Student: The target is 2-amino-4-hydroxy-6-hydroxymethyldihydropteridine diphosphokinase from Vibrio.

Target sequence: MITTYIGVGTNVEREQHVLAAYQELQRLGENLLVSPIYECEPIGFSSKNFYNFVVAMRTELSLEELSHQLREIEFKWGREENAQKYQDRTLDLDIVLFGERVSKKKPELPRSDIYKYPFVTKPLYDLEPQLVIPGDGRTVADIWHAMQPVDSLKPVSFHF

Starting minibinder sequence: MAEELAKRIPSKENAKIFRETKAEMVKKGKSKEMIAGFMFATAAANKLGDKPLKDFLKSFLNYLRQ

All structures and outcomes here are computed predictions, untested by experiment.

Would the binder substitution Ala45Phe likely compromise the hold on the target?

Tutor: Unlikely; the hold would probably tighten greatly. Ala45, in helix 3, touches only the target's Tyr22, while phenylalanine also reaches Gln26, and the binder's Pro52 gains a backbone hydrogen bond to that glutamine. The ring presumably covers surface that a methyl group leaves exposed. This variant becomes the current lead.

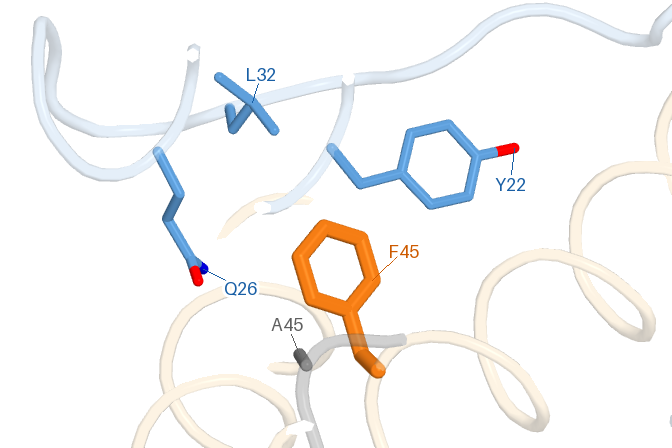
Ala45Phe, with the old side chain in gray, the new one in orange, and target residues Tyr22, Gln26 and Leu32 in blue. Dashes in these pictures mark polar contacts in a single prediction; the text follows the consensus of the predictions, so the two can differ.

Student: What is the net effect on binding when Ala41Phe is added to the current lead?

Tutor: A predicted net gain. In helix 3, Ala41 rests against the target's Tyr22. With phenylalanine the binder shifts, and the ring meets target residues Val18, Val34, Ile37 and Phe53, a hydrophobic cluster that seems to suit a large aromatic group. The substitution is carried forward.

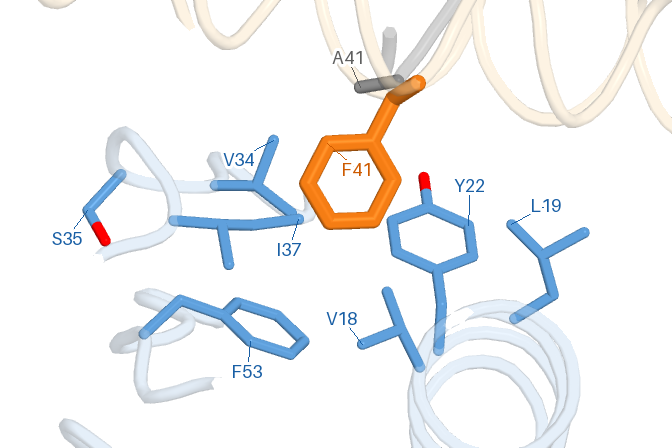
Ala41Phe among target residues Val18, Tyr22, Val34, Ile37 and Phe53.

Student: Does Ser59Phe raise binding?

Tutor: It doesn't; it sharply lowers predicted binding. Ser59, in helix 4, hydrogen-bonds to the backbone of the target's Leu32. Phenylalanine instead lies against Glu30, Asn31 and Leu32, while the binder's Phe56 and Phe60 both lose the target's Val34. The bulk may wedge the helix away, and the current lead keeps serine.

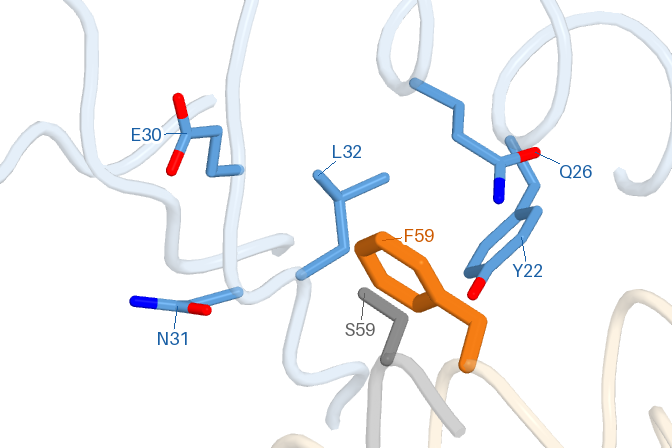
Ser59Phe beside target residues Glu30, Asn31 and Leu32.

Student: Would Asn62Val likely compromise the hold?

Tutor: Yes, likely severely, so it is set aside. Either side chain at this helix 4 position only grazes the target's Asn31. The binder's Gln66 loses its hydrogen bond to that residue, and its Met34 loses the target's Leu33, but these changes don't fully explain so large a drop.

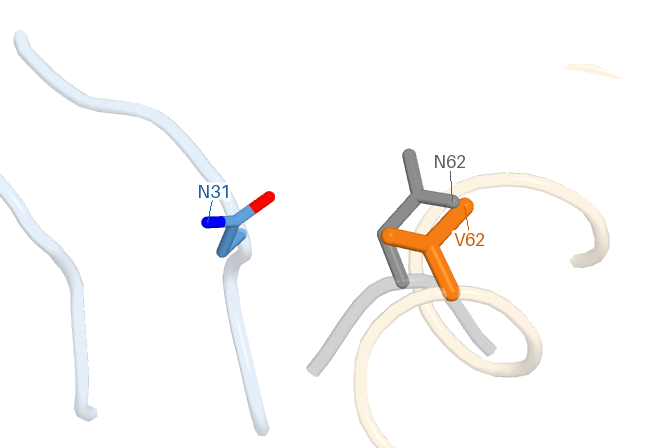
Asn62Val next to the target's Asn31.

Student: What is the net effect of Gly37Lys?

Tutor: A large predicted loss. Gly37, in helix 3, lightly brushes the target's Pro36. With lysine, the binder cannot be placed reliably, so its new contacts are unknown. There may simply be no room for a long, charged side chain. Glycine stays.

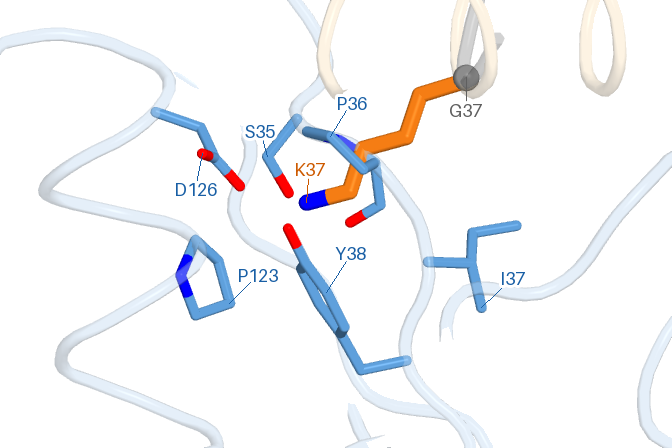
Gly37Lys laid onto the earlier design's pose, with target residues Ser35, Pro36, Ile37, Tyr38, Pro123 and Asp126.

Student: Tell me whether Phe41Leu raises binding.

Tutor: It doesn't; modelled binding falls steeply. Leucine keeps the target's Val34 and Ile37 but misses Val18 and Phe53, and the binder's Phe56 and Phe60 come off Val34. Being hydrophobic is apparently not enough without the ring's reach, so Phe41 remains.

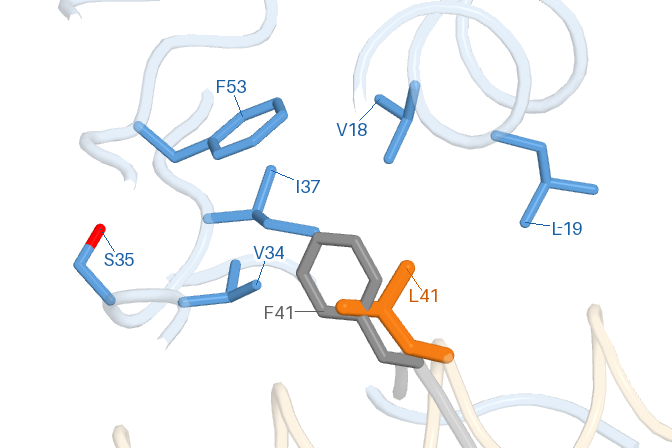
Phe41Leu among target residues Val18, Val34, Ile37 and Phe53.

Student: Is Glu4Leu likely to weaken the hold?

Tutor: Unlikely; the hold probably stays about the same. Both side chains lean from helix 1 onto the target's Phe160, and making that contact more hydrophobic brings no evident benefit. The current lead is unchanged.

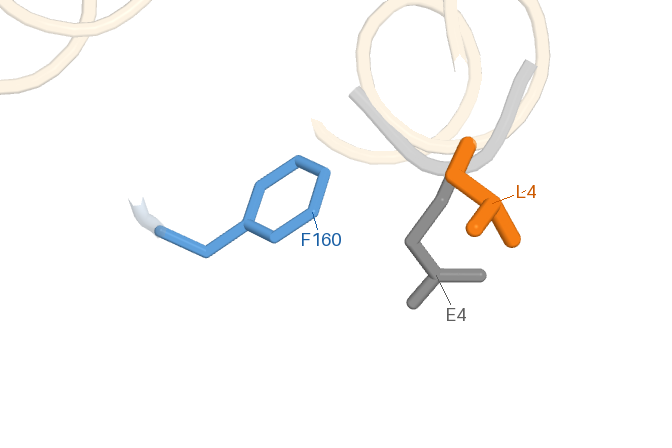
Glu4Leu beside the target's Phe160.

Student: What net effect does Arg8Lys have?

Tutor: Essentially none is predicted. Lysine, also long and positively charged, preserves this helix 1 contact with the target's Phe160. The binder's Ser59 gains a hydrogen bond to the target backbone at Asn31, without a noticeable payoff. Arginine stays.

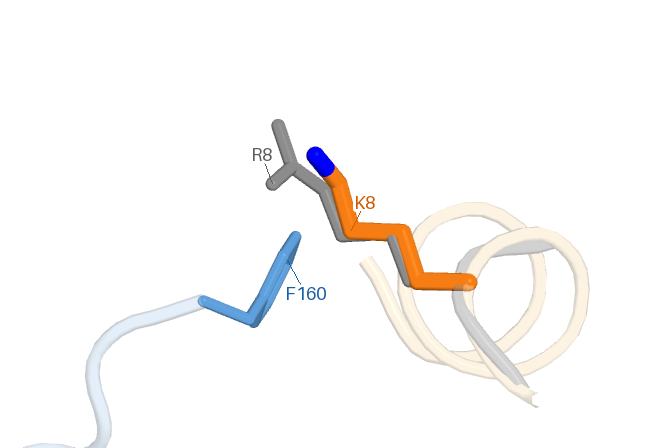
Arg8Lys beside the target's Phe160.

Student: Does Phe56Arg raise binding?

Tutor: It doesn't; binding is expected to be far weaker. Phe56, in helix 4, nestles against the target's Tyr22 and Val34, whereas the arginine variant has no dependable bound arrangement. Burying a charge on that largely nonpolar surface is probably costly. The current lead keeps the ring.

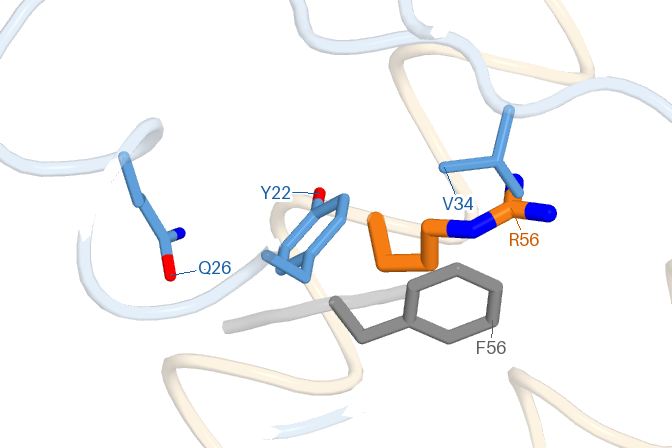
Phe56Arg with target residues Tyr22, Gln26 and Val34.

Student: Would Ser59Gly likely compromise the hold?

Tutor: Unlikely; it probably changes little, and serine is retained. Glycine gives up the side-chain hydrogen bond and only skims the target's Asn31 and Leu32, while the binder's Phe60 gains a backbone-to-backbone hydrogen bond with Leu32. Taken with Ser59Phe, this suggests that smallness matters more than the hydroxyl.

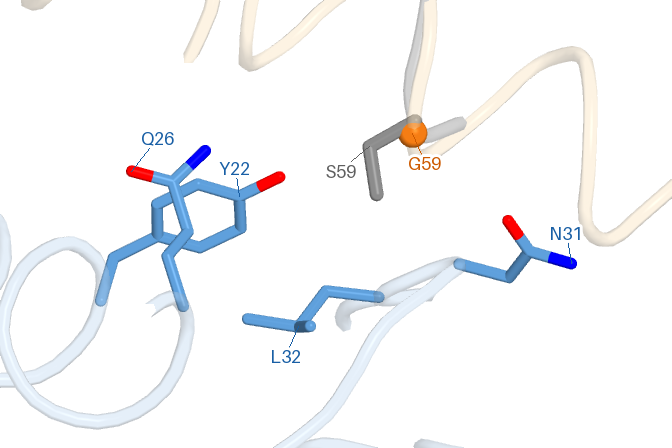
Ser59Gly near target residues Asn31 and Leu32.

Student: What is the net effect of altering the current lead to give the Phe40Trp variant?

Tutor: A net gain in predicted binding. Phe40, in helix 3, contacts the target's Ile37, Val156, Ser157 and Phe158. Tryptophan keeps these and extends to Glu15 and Val18. The broader ring seems to outweigh two losses at the target's Glu15: packing from the binder's Ala44 and a salt bridge from its Lys47. This variant becomes the current lead.

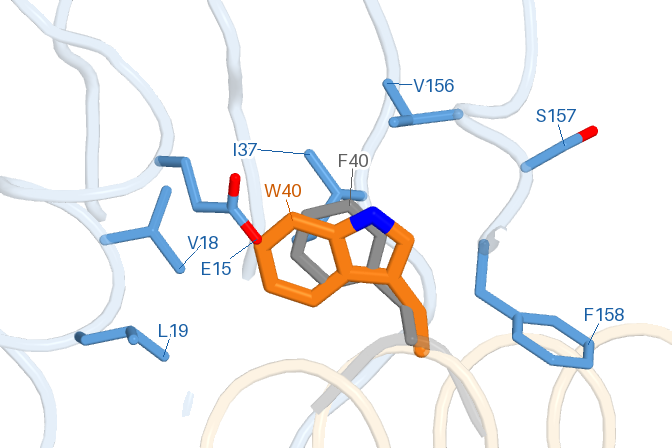
Phe40Trp among target residues Glu15, Val18, Ile37, Val156, Ser157 and Phe158.

Student: Say whether Tyr63Trp raises binding.

Tutor: It doesn't; computed binding is about flat. Tyr63, in helix 4, lies on the target's Asn31, Leu33 and Ala56 and hydrogen-bonds to Glu128. Tryptophan trades that bond for added contact with the target's Thr3 and Met57, possibly an even exchange. Tyrosine stays.

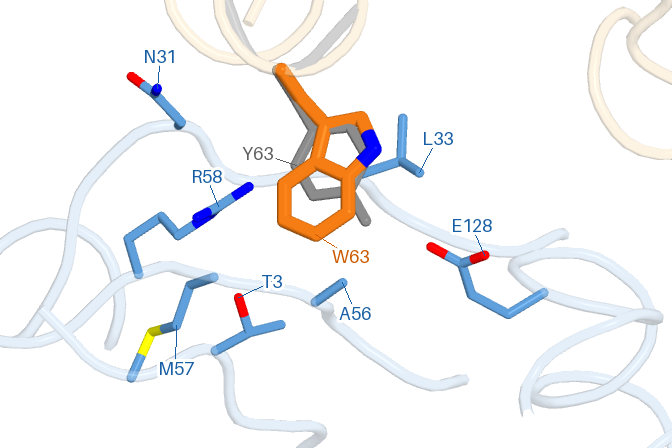
Tyr63Trp with target residues Thr3, Asn31, Leu33, Ala56, Met57 and Glu128.

Student: Would Asp55Gln likely loosen the hold?

Tutor: Unlikely; it probably remains much the same. Asp55, in helix 4, hydrogen-bonds through its backbone to the target's Gln26, whereas glutamine makes only glancing contact with Tyr22 and Gln26. Neither that bond nor the charge appears essential. The substitution is not kept.

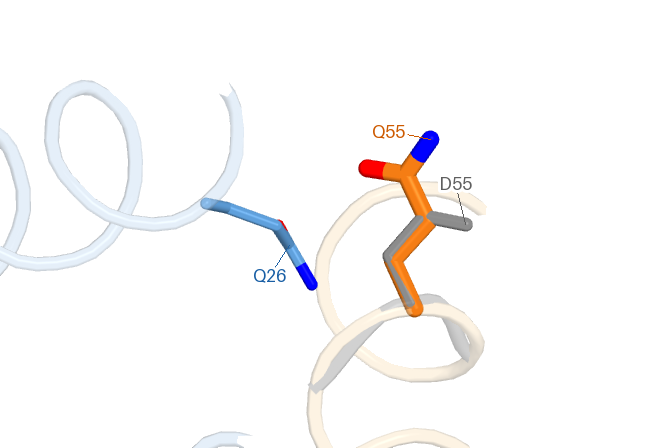
Asp55Gln next to the target's Gln26.

Student: And the net effect of Tyr63Phe?

Tutor: No real change in modelled binding, so the current lead stands. Phenylalanine still meets the target's Asn31, Leu33 and Ala56 but cannot hydrogen-bond to Glu128. Since all three aromatic residues fare alike, their shared packing probably matters more than the bond.

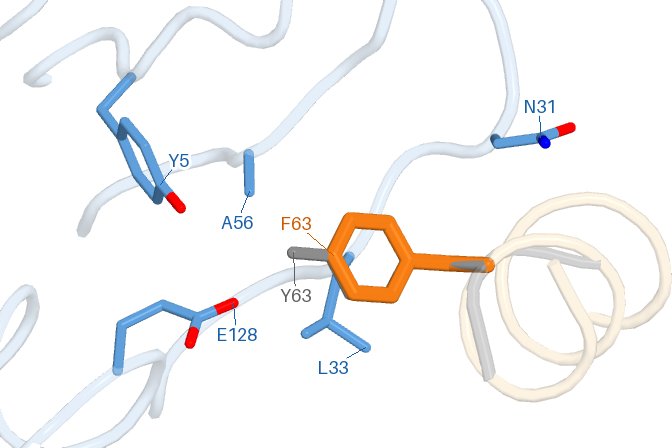
Tyr63Phe with target residues Asn31, Leu33, Ala56 and Glu128.

Student: Does Leu48Met raise binding?

Tutor: It doesn't; predicted binding is roughly level. Leu48, in helix 3, touches the target's Leu19, and the more flexible methionine also reaches Gln23. Either hydrophobic side chain seems adequate, and leucine remains.

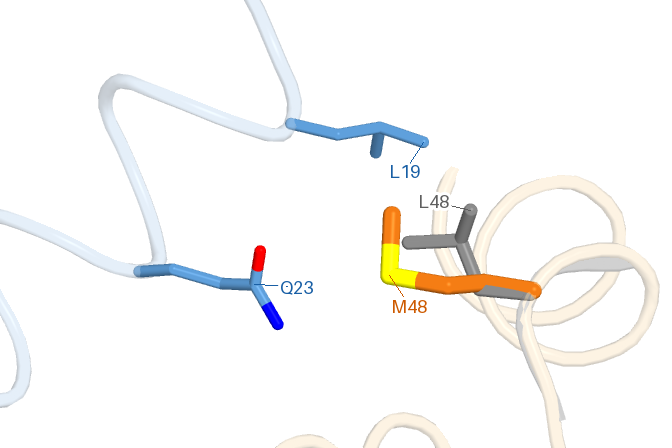
Leu48Met beside target residues Leu19 and Gln23.

Student: With Trp40 now in the binder, would Arg8Lys likely compromise the hold?

Tutor: Unlikely; again it probably stays about the same. Both residues rest on the target's Phe160. The binder's Lys47 regains its salt bridge with the target's Glu15, which suggests that this pairing adds little. Arginine is retained.

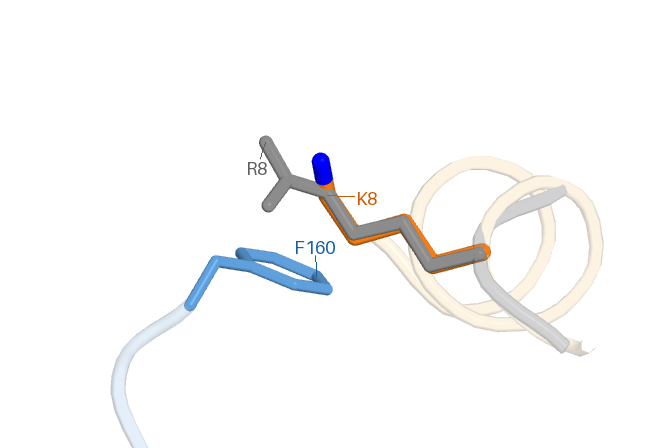
Arg8Lys with the target's Phe160.

Student: What is the net effect of Ser59Tyr?

Tutor: A large net loss is predicted. In the current lead, Ser59 hydrogen-bonds to the target backbone at Asn31 and Leu32; tyrosine contacts the target's Gln26 instead. Hydrogen bonds from the binder's Asp55 and Tyr63 to the target's Gln26 and Glu128, respectively, also disappear. As with phenylalanine, the ring seems too bulky, and serine stays.

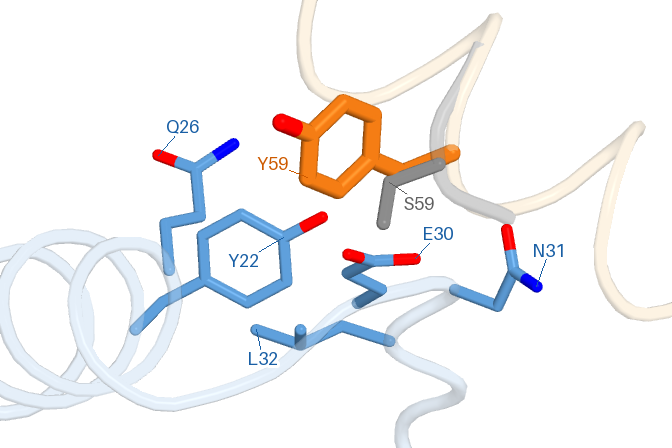
Ser59Tyr near target residues Gln26, Asn31 and Leu32.

Student: Which variant comes out best overall?

Tutor: Phe40Trp/Ala41Phe/Ala45Phe, which has a confidently modelled interface and is predicted to bind far better than the starting design.

Its sequence: MAEELAKRIPSKENAKIFRETKAEMVKKGKSKEMIAGFMWFTAAFNKLGDKPLKDFLKSFLNYLRQ

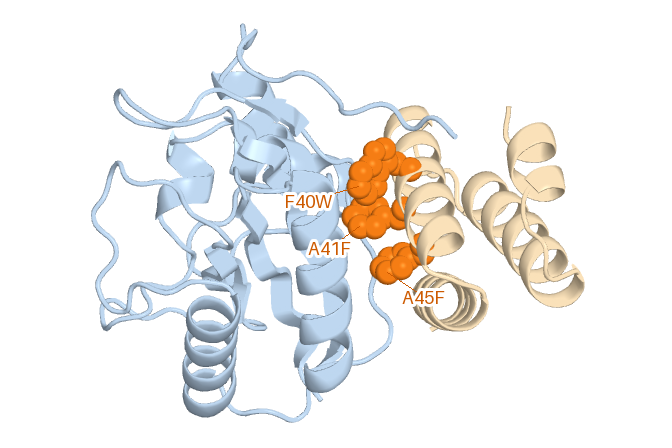
The final complex, with the target in pale blue, the binder in pale orange, and the Phe40Trp/Ala41Phe/Ala45Phe side chains as orange spheres.

Student: So what does this target want from a binder?

Tutor: The predictions favor large aromatic side chains along the binder's helix 3. Trp40 spans from the target's Val18 to its Phe158, Phe41 sits in the target cluster of Val18, Val34, Ile37 and Phe53, and Phe45 covers the target's Leu19, Tyr22 and Gln23. On helix 4, they favor Phe56 against the target's Tyr22 and Val34, with serine or glycine at position 59. Any of the three aromatics serves at binder position 63, and positions 4, 8, 48 and 55 tolerate the substitutions tried.

In the binder, the predictions argue against shrinking Phe41, putting a ring at 59, swapping Asn62 for valine, or placing a long, positively charged side chain at 37 or 56. Bulk appears to pay where it reaches hydrophobic surface, and to cost where the binder already lies close to the target's backbone.